Side-chain requirements of a minibinder against an ABM domain-containing protein

A surface that mixes hydrophobic side chains with acidic groups and exposed backbone sets a binder a difficult chemical problem: covering the nonpolar area also displaces water from polar atoms, which then need new partners. The site considered here, formed by helices, strands and loops of an ABM domain-containing protein from Streptomyces, is such a surface.

The target sequence is: MPGTARGAIGRRGDECDGEWMLAGLRTAFTTTSSKGLDMAMVMSMHWAGVTPEQYDTVRDAVGWEEIPAAGGHVHVARFDAQGLHVTDVWESQQAFETFFTERLAPAIQKAGITGTPETDFSPLHRRFIAPGISGAA

The starting design, a three-helix minibinder of 89 residues, is: MTKKELERLLSNAFLPLVLLADAMEDASPEERRELLREAFKLMKETYQQIAASGDEELLEDFRKKFAKVLKMIKKKLKKAEKKEKKKKK

Computed backbone of the complex, before any changes:
Amino acid sequence: MPGTARGAIGRRGDECDGEWMLAGLRTAFTTTSSKGLDMAMVMSMHWAGVTPEQYDTVRDAVGWEEIPAAGGHVHVARFDAQGLHVTDVWESQQAFETFFTERLAPAIQKAGITGTPETDFSPLHRRFIAPGISGAA
Amino acid sequence: MTKKELERLLSNAFLPLVLLADAMEDASPEERRELLREAFKLMKETYQQIAASGDEELLEDFRKKFAKVLKMIKKKLKKAEKKEKKKKK
């Protein structure tokens, strides 16, 4: 088989993965967007192994307390032996995903945070903040 | 899988895909190949589960998210190439 190694070596799953990805790309560019429900959501997020120092680095780099995320309403972060736990209220799941993609992910990468978050979204049932509580603490 | 479980699956695939794509800009050529392999694997696995569900709304949401990630990857690979050319000079 001299001279045709490409066919024998390069045919494993990589070719199949590329073909369906290209099909997905074509579909995405030609498909009309369907409706989505935008409703206020409570997000739970867990990052195993993220430290307070890493969180602080990302907070400072992104500056979300100075330039709030569009659609971000409430942010609460805590740490335990299992890492970082976040509870947020967002105007919509899409608002969070936009913020994550545009501002958060680049800073996470630069802070050296590895792994991936586990998230869950549920519709907001009720939000209450005691009078006199505002801003960052 | 229930619809709620599939929605969670899709959300938990999208965020790691964005992280993988974002990491490509400053990765070495070898690291970028591995990042691409991981991203394509995750997209394929997610697609297979969403498509098997028969849920048209979830499949459309997957397509929107998938398109965003692919656009990000293309952009990051272009930036990585530019940075490599500047390092040669």

All structures and effects described here are computed rather than measured, and real binding may differ.

The binder's first helix runs from the target strand bearing Thr119 and Asp120 to the helical surface around target Phe100 and Pro106, while its second and third helices reach the region around target Met21. Each trial modifies the best design so far, called the parent, and substitutions always refer to the binder.

In the first trial, D22E+F40Y is likely neutral for binding relative to the parent. In the first helix, the longer glutamate keeps the aspartate's contact with target Pro106 and also reaches Ala105 and Gln109. In the second, tyrosine meets target Met21 as phenylalanine did. The binder moves, however, and its Arg8 loses a backbone hydrogen bond to target Thr119. Neither substitution is kept.

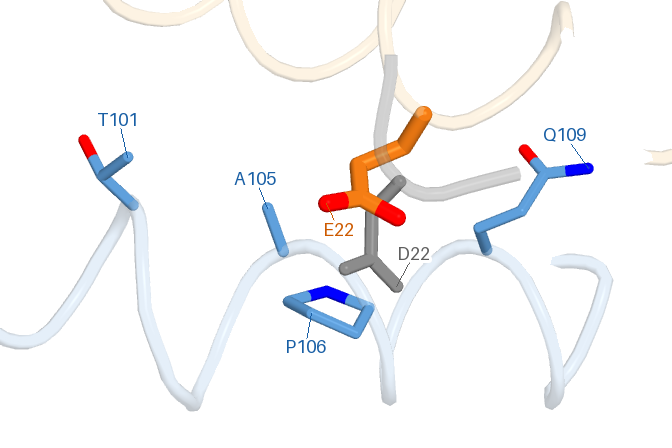
D22E near target Ala105, Pro106 and Gln109, with the old side chain in gray, the new one in orange and target residues in blue. Throughout, dashed lines are the polar contacts of just the one model drawn; the text goes by what most predictions agree on, which may be fewer bonds.

The next trial introduces Y47I, and predicted affinity is maintained. Tyr47, in the binder's second helix, has no consistent target partner, and isoleucine only grazes target Ala28. As the binder resettles, its Phe40 gains target Leu25 while its Leu70 loses Met21. The parent is retained.

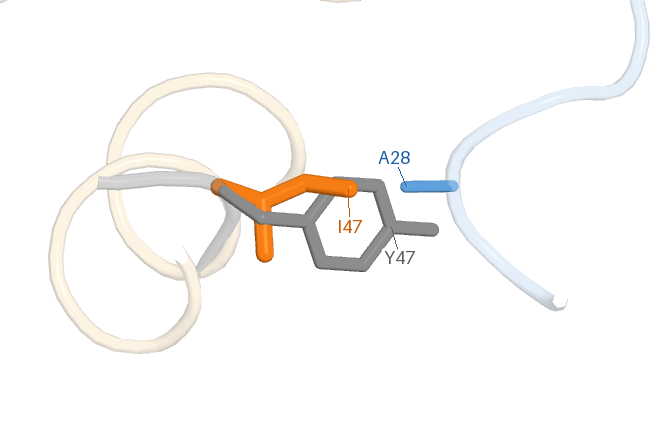
Y47I beside target Ala28, with the old binder superimposed on the new pose.

Predicted affinity after L15A stands far below that of the parent. Binder Leu15 projects from the first helix against target Phe96, Phe100, Pro117 and Thr119. Alanine reaches only Phe100 and Pro117, and binder Arg8 loses its backbone hydrogen bond. A methyl group probably leaves this largely hydrophobic patch underfilled, and the leucine stays.

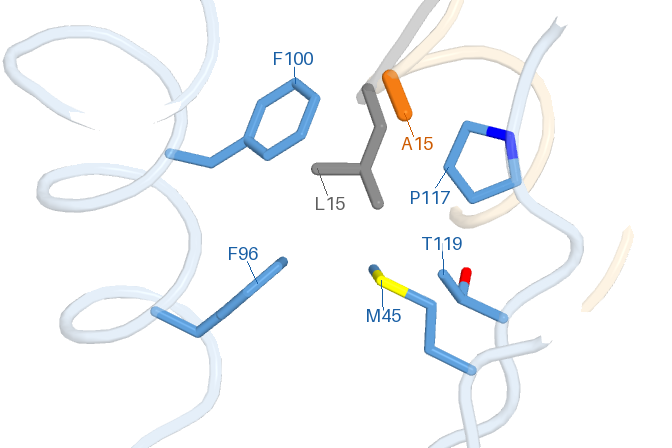
L15A among target Met45, Phe96, Phe100, Pro117 and Thr119.

E60A is expected to be neutral for binding. Glu60, in the binder's third helix, skims target Thr31, Thr32 and Ser33, whereas alanine rests against Thr32. Binder Lys64 also gains a hydrogen bond to target Gln94, but these additions bring no evident advantage and the substitution is set aside.

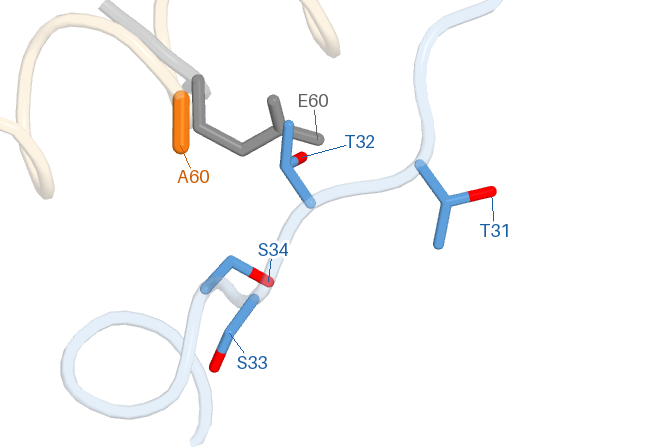
E60A alongside target Thr31, Thr32, Ser33 and Ser34.

With K65R, modelled affinity for the target worsens. From this third-helix position, lysine and arginine both form a salt bridge with target Glu97, so the contacts do not explain the loss. The parent keeps its lysine.

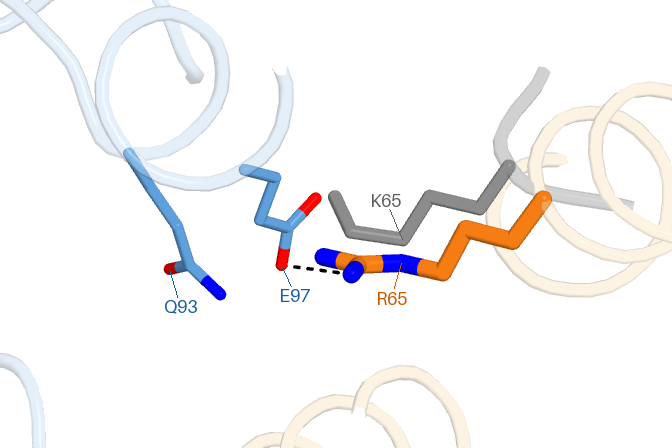
K65R with target Gln93 and Glu97.

Computed affinity after D22V stands above that of the parent. Valine exchanges the aspartate's contact with target Pro106 for Ala105 and Gln109, although binder Phe40 and Leu70 both lose target Met21. A plausible reading is that a small nonpolar group is easier to bury against this uncharged surface than a carboxylate. The earlier glutamate, tested with F40Y, reached the same residues without benefit. The D22V design becomes the parent.

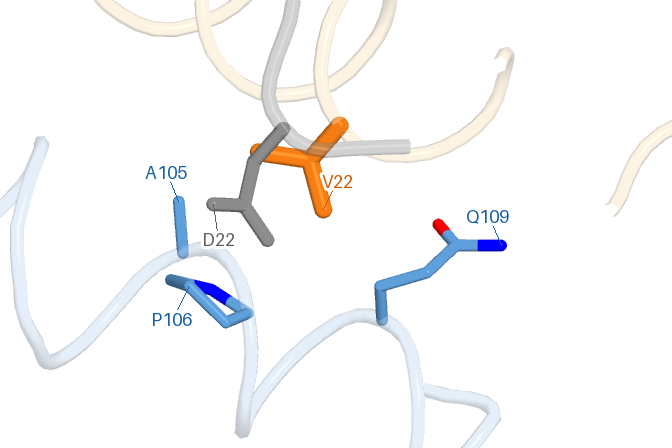
D22V beside target Ala105, Pro106 and Gln109.

S11T+E60T is likely beneficial for binding relative to this new parent. In the first helix, threonine preserves the serine's hydrogen bond to target Gln93 and, with an extra methyl group, also lies against Thr119 and Phe121. Binder position 60 gives up its faint contact with target Thr32. The binder repositions, and its Asn12 trades a hydrogen bond to the side chain of target Thr119 for packing, while still bonding to the backbone. Binder Thr11 is the more obvious source of the gain, but neither substitution is tested alone. Both are carried forward into the parent.

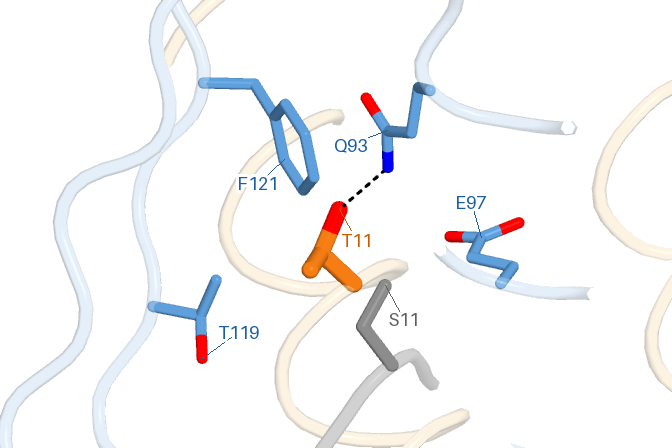
S11T among target Gln93, Glu97, Thr119 and Phe121.

The next trial makes K4R+R63K, and predicted affinity holds steady. Lys4, early in the binder's first helix, forms a salt bridge with target Asp120 and hydrogen bonds to Ser122 and the Phe121 backbone. In the altered pose, arginine merely brushes Phe121 and Ser122, and third-helix position 63 loses a marginal contact with target Ala28. The contacts leave unexplained why these losses cost so little. The parent is unchanged.

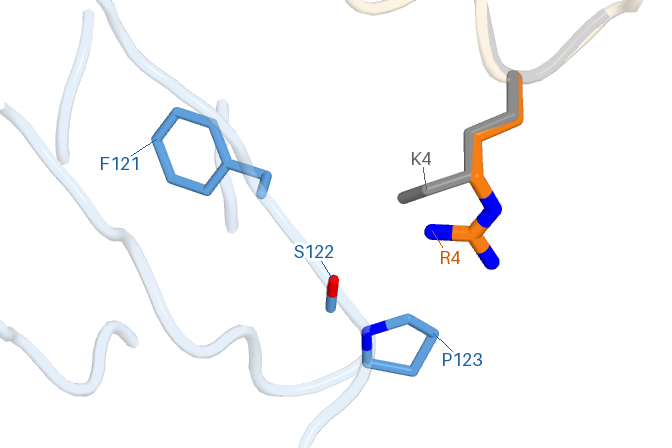
K4R near target Phe121, Ser122 and Pro123, with the old binder overlaid on the new pose.

Expected affinity after L70M is level with that of the parent. In the parent, Leu70 of the third helix lies against target Leu25 and Phe29; methionine finds no lasting partner, and the binder moves. This hydrophobic contact appears dispensable, though the substitution is not adopted.

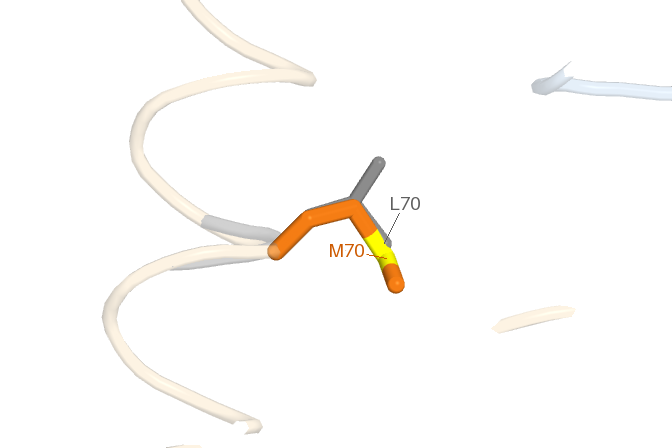
L70M with the old binder superimposed on the new pose and no target residue near enough to draw.

F40Y on its own is likely neutral for binding. Binder Phe40 now sits against target Met21, Leu22 and Leu25, of which tyrosine keeps only Met21. The added hydroxyl accompanies a narrower contact without evident penalty, suggesting a permissive patch. Phenylalanine is retained.

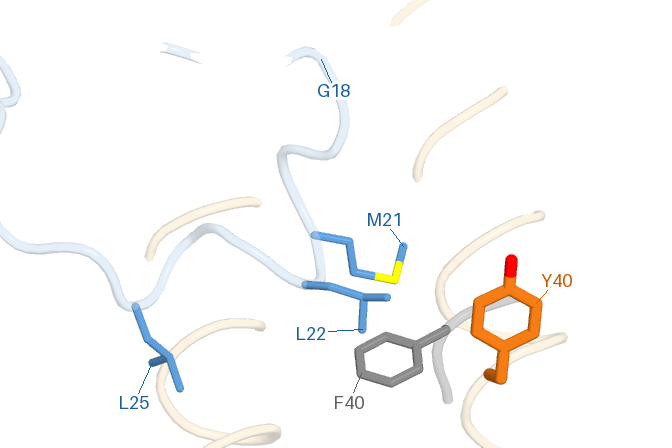
F40Y with target Gly18, Met21, Leu22 and Leu25.

With N12Y+L19I, predicted affinity falls sharply. Tyrosine lies against target Glu118 and Thr119 but lacks the asparagine's hydrogen bond to the Thr119 backbone. Further along the first helix, isoleucine retains the leucine's contacts with target Phe100 and Thr116 but loses Ala105 and Ile108, and the binder is displaced. Either the missing bond or the differently branched side chain could be responsible, and both substitutions are discarded.

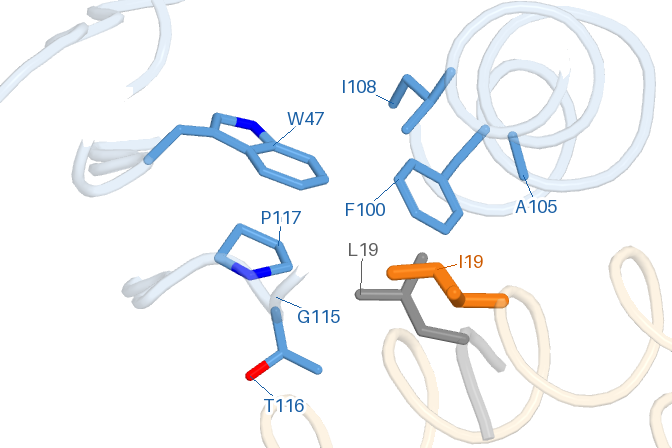
L19I among target residues including Phe100, Ala105, Ile108 and Thr116.

Modelled affinity after F62R+L77R stands far below that of the parent. Neither third-helix position engages the target consistently, before or after, so direct contacts do not account for the result. Replacing hydrophobic residues with charges in a lysine-rich helix may disturb the binder's own packing, which would fit its changed placement on the target. The pair is rejected.

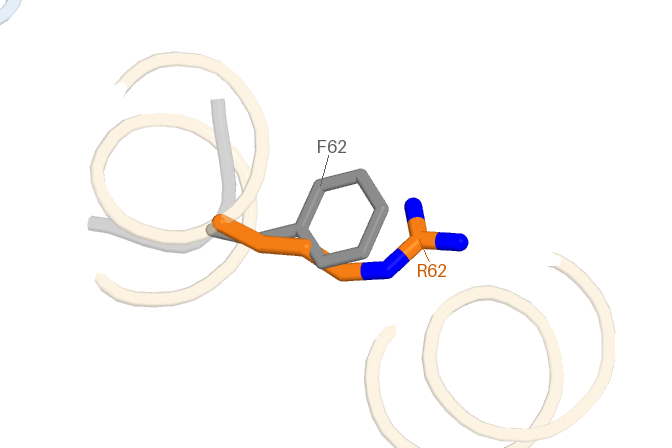
F62R with the old binder overlaid on the new pose and no target residue within drawing range.

F40Y+R63K is expected to be neutral relative to the parent. Of the phenylalanine's target partners, tyrosine this time keeps only Leu25, while lysine settles against target Thr31 in place of the arginine's slight contact with Ala28. Both positions again seem tolerant, and the parent stands.

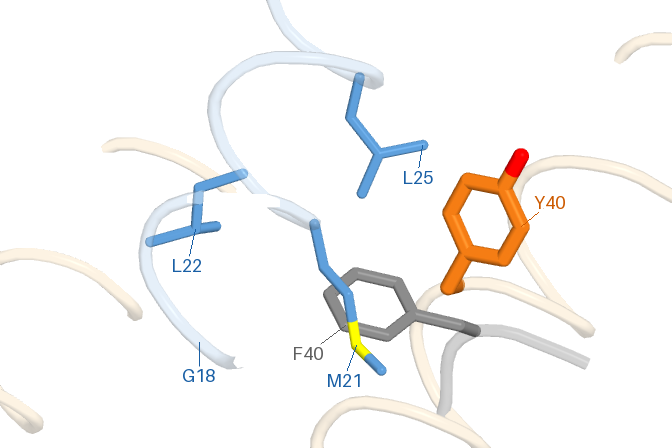
F40Y near target Gly18, Met21, Leu22 and Leu25.

The next trial introduces K64N+L70I, and computed affinity is maintained. Asparagine drops the lysine's glancing contact with target Gln94, and isoleucine loses the leucine's hold on target Leu25 and Phe29. These third-helix contacts probably contribute little. Neither substitution is carried forward.

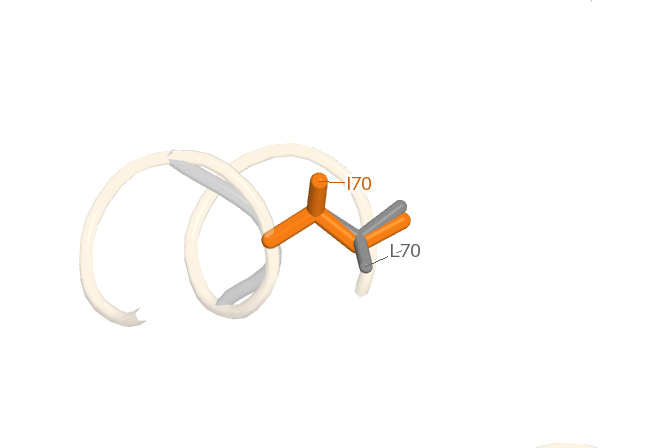
L70I with the old binder aligned to the new pose and no target residue close enough to show.

Predicted affinity after K64Q+M72I is on a par with that of the parent. Glutamine likewise loses touch with target Gln94, while isoleucine, further along the third helix, takes over the methionine's contact with target Thr101 despite some movement of the binder. Either nonpolar side chain seems adequate there, and the parent is kept.

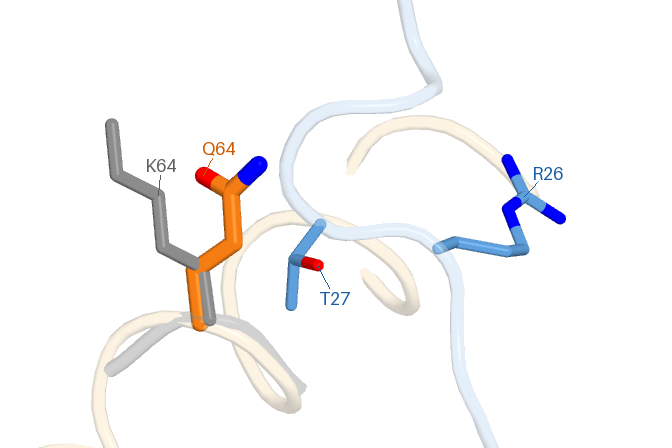
K64Q near target Arg26 and Thr27, with the old binder superimposed on the new pose.

N12L+K65R is likely to be strongly detrimental to binding. Leucine still touches target Thr119, but its side chain cannot hydrogen bond to the backbone, whereas arginine preserves the salt bridge to target Glu97. Binder Lys4, Leu15 and Leu19 also lose target Ser122, Pro117 and Ile108, respectively. K65R alone was less damaging in an earlier parent, which suggests that removing binder Asn12 adds to the penalty. The pair is discarded.

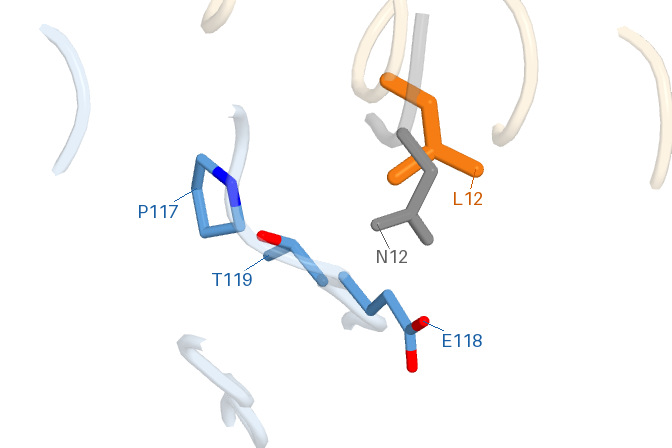
N12L beside target Pro117, Glu118 and Thr119.

With F14E+K64R, predicted affinity declines. Phe14, in the binder's first helix, lies against target Glu97, and glutamate in its place brings like charges together. Arginine grazes target Gln94 much as lysine did, and binder Lys4 loses its hydrogen bond to target Ser122. Repulsion is the likeliest cause, although F14E is not isolated. The parent is retained.

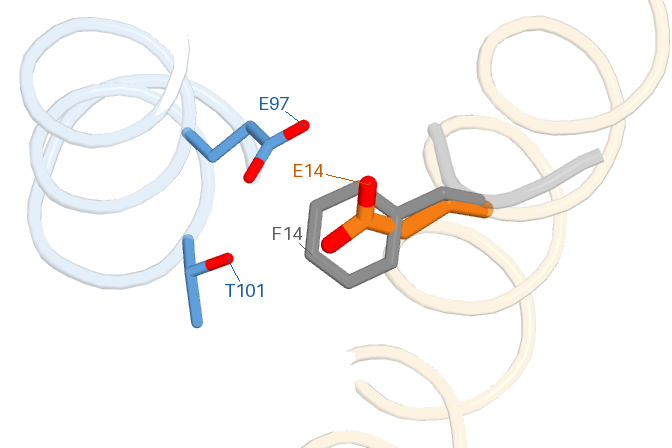
F14E with target Glu97 and Thr101.

Modelled affinity after L70W stands level with that of the parent. The bulky indole meets target Leu22 instead of Leu25 and Phe29, further suggesting that this position needs no precise fit. The substitution is not adopted.

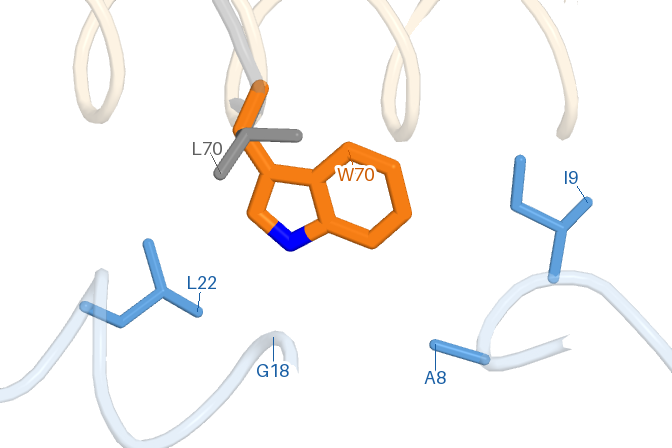
L70W near target Ala8, Ile9, Gly18 and Leu22, with the old binder overlaid on the new pose.

The best design overall carries S11T+D22V+E60T. It is predicted to bind far better than the starting design, and its interface is modelled with confidence.

Its sequence is: MTKKELERLLTNAFLPLVLLAVAMEDASPEERRELLREAFKLMKETYQQIAASGDEELLTDFRKKFAKVLKMIKKKLKKAEKKEKKKKK

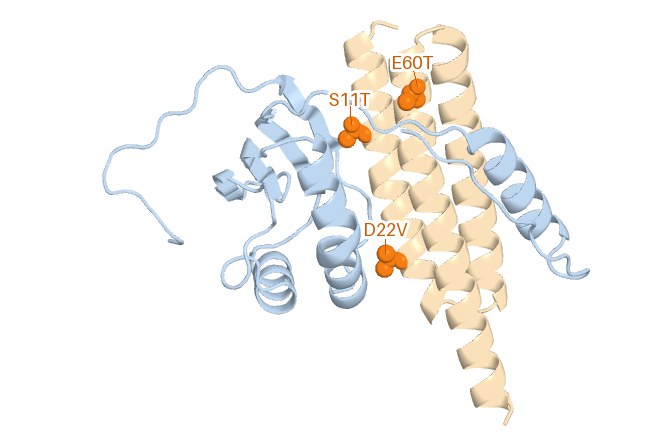
The final complex, with the target in pale blue, the binder in pale orange and side chains that differ from the start as orange spheres.

The predictions favor an interface carried mainly by the binder's first helix. The clearest preference is for a substantial hydrophobic side chain at position 15, where leucine covers target Phe96, Phe100 and Pro117. Binder position 22 does better with valine than aspartate beside target Ala105 and Gln109. On the less direct evidence of paired substitutions, the predictions also favor binder Thr11 for combined hydrogen bonding and packing, Asn12 for its bond to the target Thr119 backbone, Leu19 for its reach toward target Ile108, and an uncharged Phe14 beside target Glu97. That glutamate is better paired with lysine than arginine at binder position 65.

Binder positions 4, 40, 47, 60, 63, 64, 70 and 72 appear more forgiving. The changes to avoid, according to the predictions, are shrinking binder Leu15 to alanine, exchanging Lys65 for arginine and, less certainly, removing the Asn12 amide or placing an acid next to target Glu97. Replacing binder Phe62 and Leu77 together with arginine is also strongly disfavored, even though neither has a steady contact with the target.